# Substitutions in a nanobody directed at a Staphylococcus amidohydrolase

Target amidohydrolase sequence: KEVQTVLGFHNDPSRPVSTFAIKTGAITSAVDRFEFNIKGVGGHAAKPEQCNDPVIVLAQLINSIQSIVSRNLSAFHEAVVTIGQISCGNTWNVIAVHAYVQGTVRSFDPVVRKLGETRLQDIADGLAQAYNMKINLNYTHLPGAVMNDEALTYKAIAVAQHVGYKVEMMEQPLTIGEDFSG

Starting nanobody (VHH): DVQLVESGGGLVQAGGSLRVSCAASGRTDDTMLVGWFRQAPGKEREFVAAIPLINDNTYYADSVKGRFTISRDSAKNTVYLQMNSLKPEDTAVYYCAASEWISLEGLYRPEKYDYWGQGTQVTVSS

A model of the two together, with the target as the first chain:
């Protein structure tokens, strides 16, 4: 009943027929989902001093989170931080009461995965303080990167070579997620 | 804080309709997501419908799509669940829930909701 080993295969159509590509360590990226809520105080657009405009904070958030990859990440590590959807405002002449943002973080290294989450929270907290505005981050860890066990990897290499496959070690992991990652 | 009171439950024959209501009071300006959950005897609480208040979108569990409609009346701070074409399987205690924050990822998860009503019984007879 207890599962101790999981073996999976993923086809790579970019490789020649009869070639078996394999890598120890991470093969696919970890996938995280994030959601931001920015609560402002709405009102008439002509009277911003009577409001607390979440659009201004949204703009700063969009730009600030790009610093995670550009400034906080080592050149030897990889990650992607993407905002995929934004919802804010109802009409042109009313300052919005709320902004909602969702996106994803893709990473391979668990330390980088934690860095992404921590930096998103720190940036949100800093902007909340700077603009006197409530900002909430909801961060969801989806299945992690697909990792090959080293001993099983070498057994798979030996079997492939025995049946006549040419074995290549991959230098770079794939950037897509896998059902078996976790 | 926010208080939620459900009403409108009762006994109805299969194929019938029933409308349950969730009246909110207290600091309702902090509430950004309202949902309905239900719990049948011996089962876990399950998601039915939600209305995140950013753009009036509505979300439904697959088991109720096309039969149930969630709506709100902002003037009365009330969220409604119109239940049509009721089946015996819809028999449950229906709970209203609300959250200060919108989580589209967490719409279906009871732990993402901060405030809960006491529930209203809906019984569908065959």
């Amino acid at each position: 009943k207890e599962v101790q080993t999981v073996l999976g295969f993923h086809n790579d159509p970019s490789r020649p027929v009869s070639t078996f590509a394999i890598k120890t360590g991470a093969i696919t990226s970890a996938v995280d989902r994030f959601e931001f809520n920015i609560k402002g105080v709405g009102g008439h657009a002509a009277k911003p001093e009577q409001c607390n405009d979440p659009v201004i904070v949204l703009a700063q958030l969009i730009n600030s989170i790009q610093s995670i990859v550009s400034r906080n990440l080592s050149a030897f590590h990889e990650a992607v931080v993407t905002i995929g959807q934004i919802s804010c405002g109802n009409t042109w002449n009313v300052i919005a009461v709320h902004a909602y943002v969702q996106g994803t973080v893709r990473s391979f290294d668990p330390v980088v995965r934690k860095l992404g989450e921590t930096r998103l929270q720190d940036i949100a907290d800093g902007l909340a303080q700077a603009y006197n505005m409530k900002i909430n981050l909801n961060y969801t860890h989806l299945p992690g990167a697909v990792m090959n066990d080293e001993a099983l990897t070498y057994k798979a290499i030996a079997v492939a070579q025995h049946v006549g496959y040419k074995v290549e070690m991959m230098e770079q992991p794939l950037t897509i997620g896998e059902d078996f990652s976790g | 804080d926010v208080q939620l009171v459900e009403s409108g439950g009762g006994l109805v024959q299969a194929g019938g309709s029933l409308r349950v209501s969730c009246a909110a009071s207290g600091r309702t300006d902090d509430t950004m997501l309202v949902g309905w959950f239900r719990q049948a005897p011996g089962k876990e609480r399950e998601f039915v419908a939600a209305i995140p208040l950013i753009n009036d979108n509505t979300y439904y569990a697959d088991s109720v799509k096309g039969r149930f409609t969630i709506s709100r009346d902002s003037a009365k701070n009330t969220v409604y669940l119109q239940m049509n074409s009721l089946k015996p399987e819809d028999t449950a205690v229906y709970y209203c829930a609300a959250s200060e924050w919108i989580s589209l990822e967490g719409l279906y998860r009871p732990e993402k909701y901060d405030y809960w009503g006491q529930g209203t019984q809906v019984t569908v007879s065959s």

The site lay mainly on target strands carrying Arg33 to Lys39, His98 to Gln102, and Lys134 to Thr140. The nanobody's CDR3 made backbone hydrogen bonds to target Glu35, Asn37 and Lys39, while CDR1 and CDR2 both touched target His98. Numbering was sequential along each chain, and residues below belong to the binder unless labelled as the target's.

All structures were computed, and every effect on binding was an estimate that no experiment had checked.

## Round 1: p.Glu100Gly

Glu100 in CDR3 held target Lys39 through a salt bridge and a backbone hydrogen bond. With glycine, predicted binding was far weaker than for the starting design. The variant could not be placed reliably, perhaps because glycine made the loop too flexible.

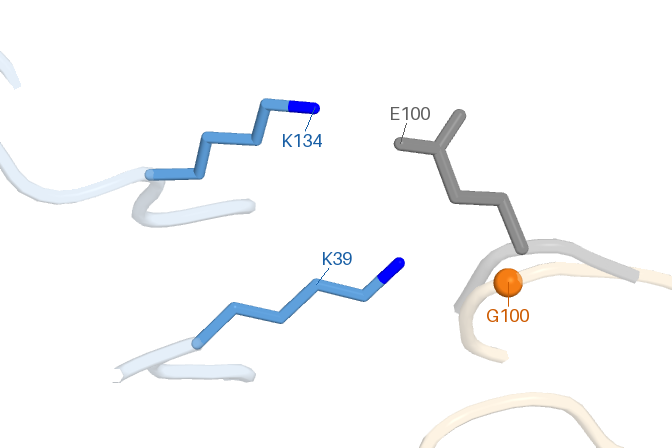
p.Glu100Gly is overlaid on the earlier pose, with the old side chain gray, the new residue orange, and target Lys39 and Lys134 blue. The close-ups each come from a single predicted structure, whose polar contacts are dashed; only those that persist from model to model count as bonds in the text.

## Round 2: p.Leu33Gln, p.Val34Met, p.Pro52Val

Leu33 and Val34 in CDR1 and Pro52 in CDR2 had no lasting target contacts. Replacing them was predicted to be severely damaging. No dependable complex emerged, and lost contacts offered no explanation; the nanobody's own packing may have suffered.

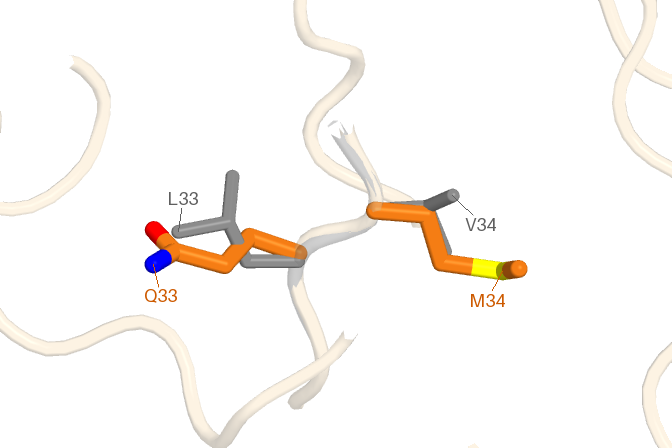
p.Leu33Gln and p.Val34Met are overlaid on the earlier pose, with no target residue nearby.

## Round 3: p.Met32Ser, p.Glu100Gln, p.Trp101Ala

All three original residues touched target Lys39. Met32 also met target His98, and Trp101 covered target Asn37, Lys134 and Asn136. Predicted affinity was much lower, and the binding orientation was uncertain. Shrinking two large side chains probably removed useful packing, although no substitution could be singled out.

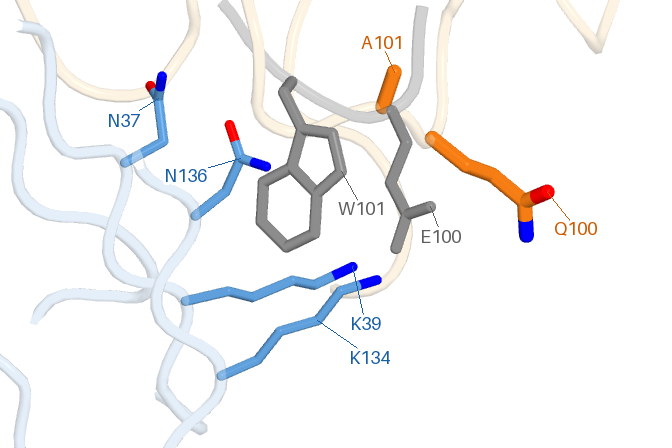
p.Trp101Ala and p.Glu100Gln appear with target Asn37, Lys39, Lys134 and Asn136.

## Round 4: p.Trp101Ser, p.Ile102Ser, p.Leu104Ser

Trp101 covered the patch around target Asn37, while Ile102 and Leu104 rested against target Tyr100. The triple serine variant was expected to be a far weaker binder. It found no convincing placement, plausibly because small polar groups could not replace so much nonpolar surface.

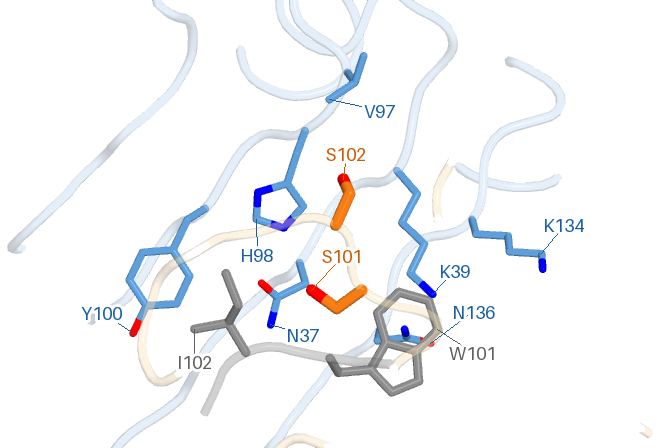
p.Trp101Ser and p.Ile102Ser appear near target Asn37, Lys39, His98 and Tyr100.

## Round 5: p.Thr31Ile, p.Glu100Gly, p.Leu104Tyr

Thr31 had no regular target partner, Glu100 paired with target Lys39, and Leu104 lay against target Tyr100. The combination was predicted to weaken binding.

Ile31 stayed out of contact, Gly100 kept only the backbone bond, and Tyr104 added packing against target Gln102. Glu105 traded its hydrogen bonds to target Glu35 and Thr140 for a salt bridge with target Arg33. The setback was milder than with p.Glu100Gly alone, suggesting partial compensation by the accompanying substitutions.

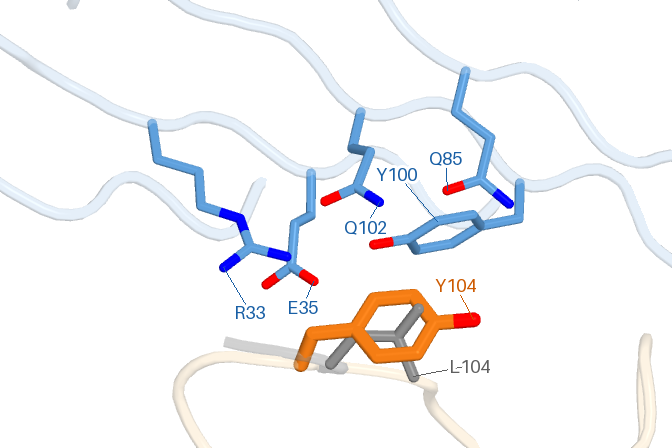
p.Leu104Tyr appears with target Arg33, Glu35, Tyr100 and Gln102.

## Round 6: p.Glu100Gly, p.Ser103Leu, p.Glu105Asp

Glu100 engaged target Lys39, Ser103 hydrogen-bonded to target Glu35 and Asn138, and Glu105 contacted target Arg33, Glu35 and Thr140. Predicted binding became much weaker, with no trustworthy contacts to inspect. Leucine lacked serine's hydroxyl and aspartate had less reach, but the glycine alone might have accounted for the loss.

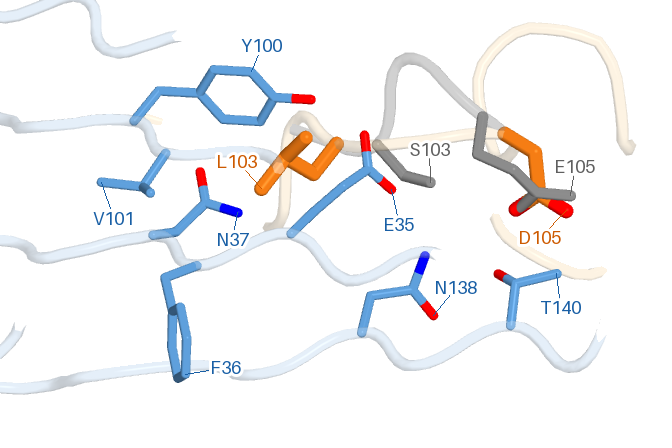
p.Glu105Asp and p.Ser103Leu are overlaid on the earlier pose near target Glu35, Asn138 and Thr140.

## Round 7: p.Thr31Ile, p.Asn55Tyr, p.Asp56Gly

Asn55 in CDR2 only grazed target Ser87, and neither Thr31 nor Asp56 made persistent contact. This set was predicted to be advantageous, and the variant replaced the start as the working design.

Tyr55 packed against target Ser87, His98 and Tyr100, hydrogen-bonded to the backbone of the first two, and made a further bond to that histidine. Ile54 gained contact with target Val97, while Glu100 lost its salt bridge. The tyrosine's longer reach offered a plausible explanation, although Ile31 and Gly56, both out of contact, could have helped indirectly.

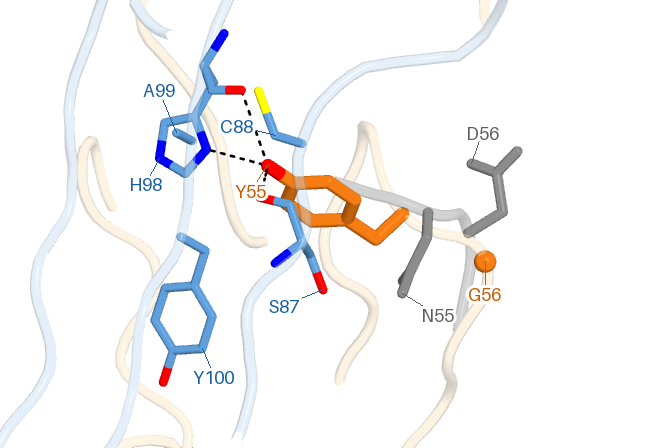
p.Asn55Tyr and p.Asp56Gly appear with target Ser87, Cys88, His98 and Tyr100.

## Round 8: p.Ile54Phe, p.Leu104His, p.Glu105Gln

Ile54 touched target Val97 and His98, Leu104 met target Tyr100, and Glu105 sat near the like charge of target Glu35. The substitutions were predicted to be tolerated, leaving binding about level, and were not carried forward.

Phe54 still touched target Val97 and made a backbone bond to target Asn90. His104 retained the tyrosine contact and hydrogen-bonded to target Gln102, while Gln105 bonded to target Glu35 and Thr140. Relief of charge repulsion may have been offset by losses such as the bond from Lys112 to target Asn138.

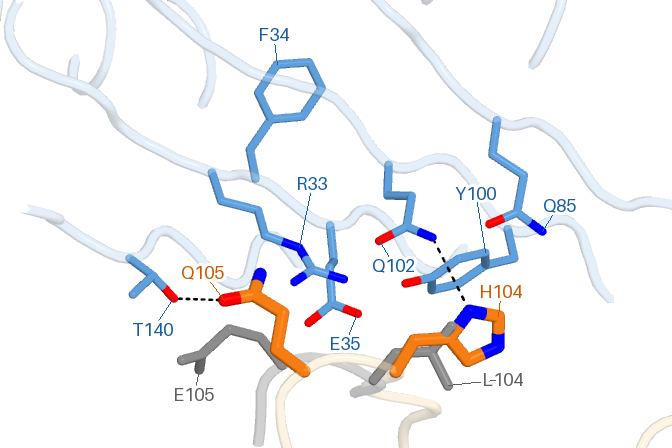
p.Glu105Gln and p.Leu104His appear with target Glu35, Tyr100, Gln102 and Thr140.

## Round 9: p.Tyr55Asn, p.Ile102Gly, p.Glu105His

Tyr55 bonded to target Ser87 and His98, Ile102 leaned on target Tyr100, and Glu105 bonded to target Glu35 and Thr140. Predicted affinity fell far below that of the working design. The complex was poorly defined, possibly because CDR2 and CDR3 lost packing together.

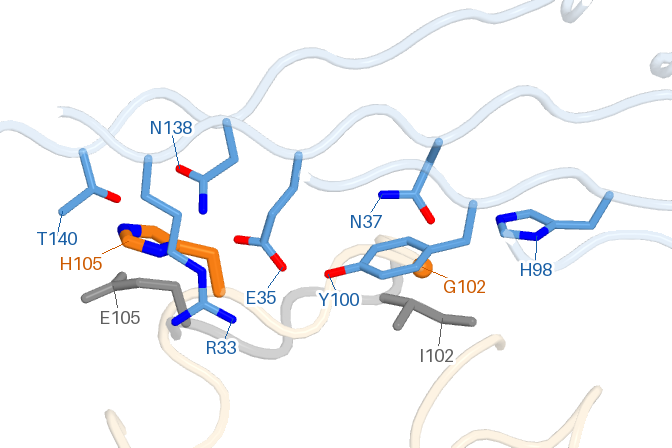
p.Glu105His and p.Ile102Gly are overlaid on the earlier pose near target Glu35, Asn37, Tyr100 and Thr140.

## Round 10: p.Tyr55His, p.Trp101Thr, p.Ile102Ser

Tyr55 and Ile102 both touched target Tyr100, while Trp101 lay over target Asn37, Lys39 and Asn136. These changes were predicted to weaken binding greatly. No clear arrangement resulted, and the three smaller side chains probably covered too little surface.

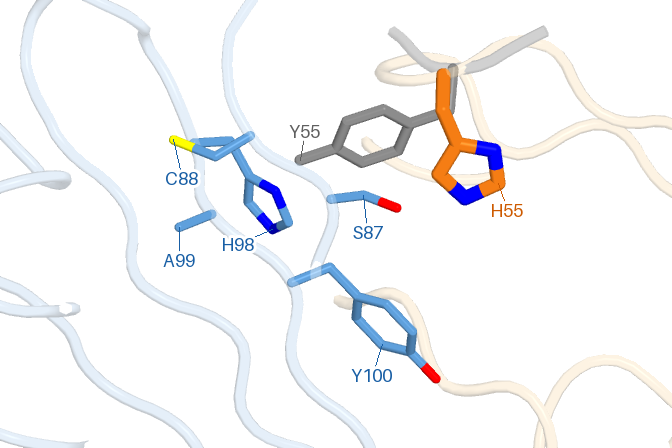
p.Tyr55His is overlaid on the earlier pose near target Ser87, His98 and Tyr100.

## Round 11: p.Trp101Ser

Only Trp101, which spanned target Asn37, Lys39 and Asn136, was changed. Serine was predicted to be highly damaging, and the nanobody no longer docked convincingly. This isolated the tryptophan's importance: its broad, flat ring probably suited lying across the asparagine amides and the lysine's carbon chain.

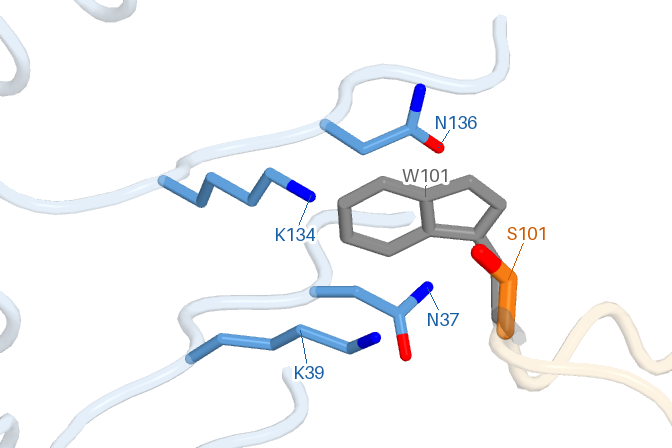
p.Trp101Ser appears with target Asn37, Lys39, Lys134 and Asn136.

## Round 12: p.Trp101Lys

Lysine replaced the same tryptophan, which had rested on target Lys39 and the neighbouring asparagines. A much weaker binder was expected, with no reliable geometry. A long flexible chain apparently could not stand in for the ring, and the target lysine may have repelled its charge.

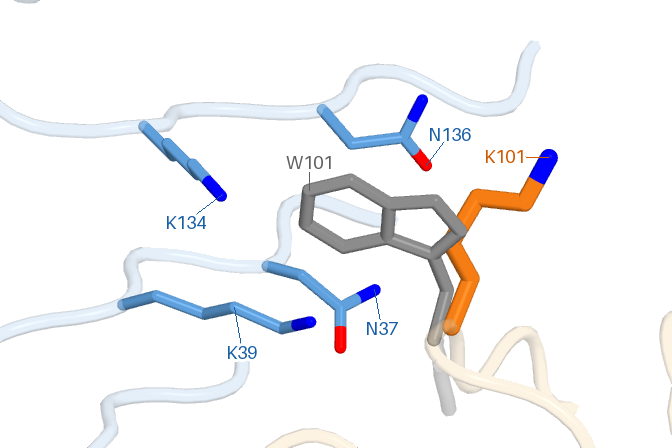
p.Trp101Lys is overlaid on the earlier pose near target Asn37, Lys39, Lys134 and Asn136.

## Round 13: p.Pro52Val

Pro52 in CDR2 made no sustained contact with the target. With valine, predicted binding was stronger, and this variant became the working design.

Val52 also stayed out of contact, so the contacts did not explain the gain. Removing proline may have let CDR2 settle more favorably. The result also suggested that the loss in round 2 involved the CDR1 substitutions, although the background sequence differed.

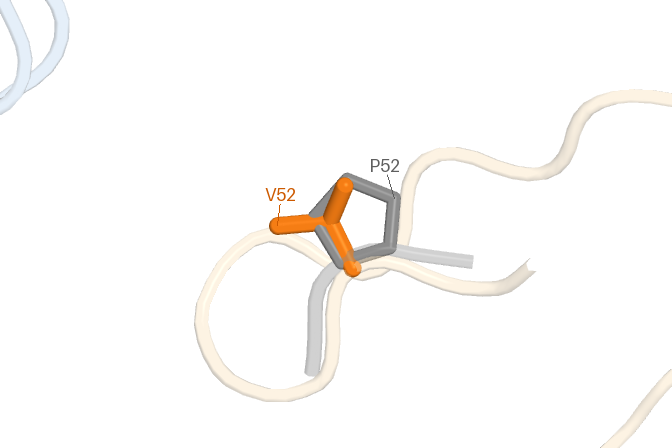
p.Pro52Val appears with no target residue close enough to draw.

## Round 14: p.Ile54Ser, p.Trp101Asp, p.Ile102Ser

Ile54 touched target Val97, Trp101 covered the patch around target Lys39, and Ile102 met target His98 and Tyr100. Predicted affinity was far lower than for the updated working design. No credible interface formed, suggesting that a negative charge near the lysine could not repay the lost packing.

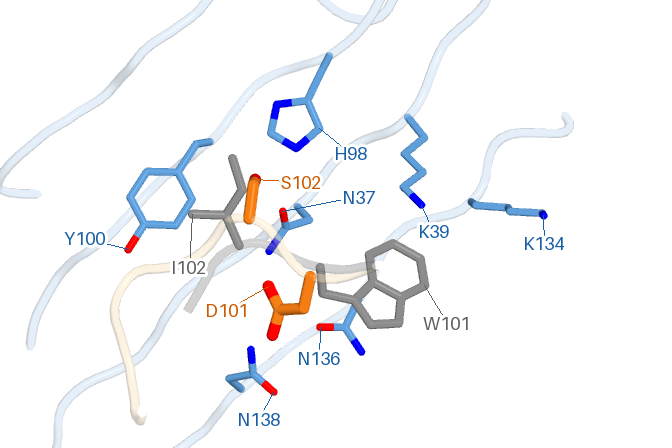
p.Ile102Ser and p.Trp101Asp are overlaid on the earlier pose near target Asn37, Lys39, His98 and Tyr100.

## Round 15: p.Met32Ser, p.Glu100Arg, p.Trp101Gln

Met32 and Trp101 packed against target Lys39, to which Glu100 made a backbone bond. The replacements were predicted to weaken binding sharply, and the placement was unresolved. Losing the tryptophan may have sufficed, with the smaller serine and positive arginine possibly adding to the cost.

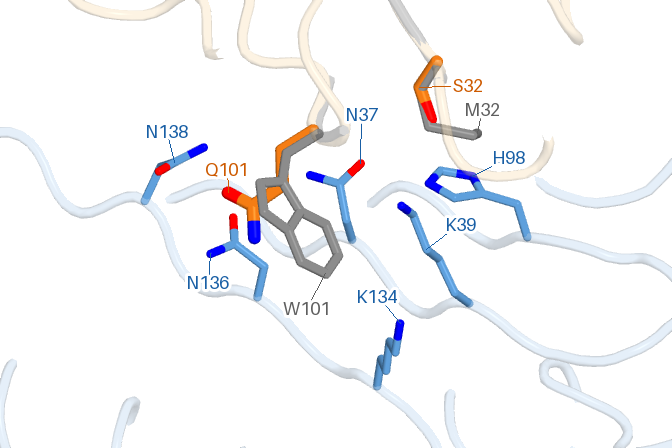
p.Trp101Gln and p.Met32Ser are overlaid on the earlier pose near target Asn37, Lys39, His98 and Asn136.

## Round 16: p.Ile54Leu, p.Leu104Arg, p.Glu105Tyr

Ile54 contacted target Val97, Leu104 rested on target Tyr100, and Glu105 hydrogen-bonded to target Glu35 and Thr140. The variant was expected to be a weaker binder and was set aside.

Leu54 added contact with target His98, and Trp101 with target Lys134. Arg104 kept its backbone bond but lost the tyrosine packing, while Tyr105 bonded to target Gln102 in place of the former partners. Those losses may have outweighed the gains.

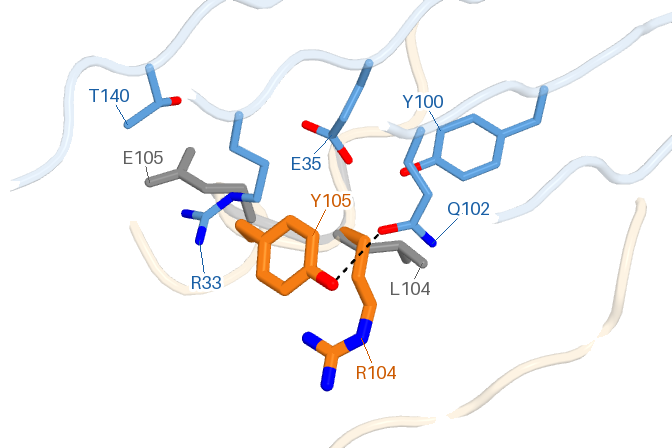
p.Glu105Tyr and p.Leu104Arg appear with target Arg33, Glu35, Tyr100, Gln102 and Thr140.

## Final design: p.Thr31Ile, p.Pro52Val, p.Asn55Tyr, p.Asp56Gly

The best design combined the substitutions of rounds 7 and 13 and left CDR3 unchanged. Its predicted binding was far stronger than that of the start, with moderate confidence in the modelled interface.

Final nanobody: DVQLVESGGGLVQAGGSLRVSCAASGRTDDIMLVGWFRQAPGKEREFVAAIVLIYGNTYYADSVKGRFTISRDSAKNTVYLQMNSLKPEDTAVYYCAASEWISLEGLYRPEKYDYWGQGTQVTVSS

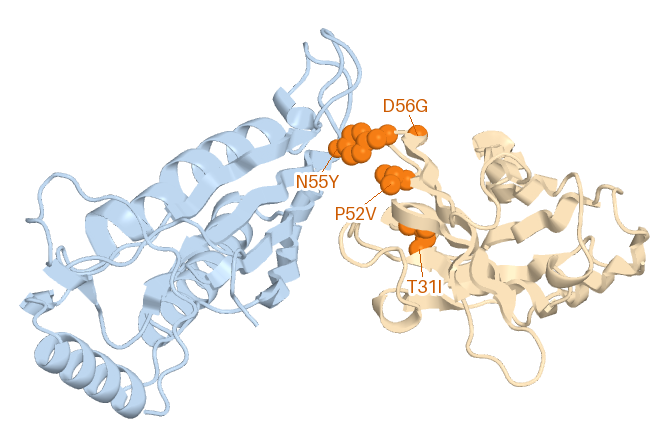
The final complex is shown with the target pale blue, the binder pale orange, and side chains differing from the start as orange spheres.

## What this target wanted from a binder

The predictions favored a CDR3 with backbone bonds to target Glu35, Asn37 and Lys39, and tryptophan at position 101. They also favored nonpolar packing from Met32, Ile102 and Leu104 around target His98 and Tyr100, with hydrogen-bonding side chains at 103 and 105, although these positions were changed only in groups. Phe54, His104 and Gln105 were acceptable together.

In CDR2, the predictions favored valine over proline at 52, and a tyrosine at 55 reaching target Ser87 and His98, introduced alongside Ile31 and Gly56. They argued against small or charged replacements for Trp101, against stripping several packing side chains at once, and against glycine at binder position 100, even though the salt bridge there appeared dispensable.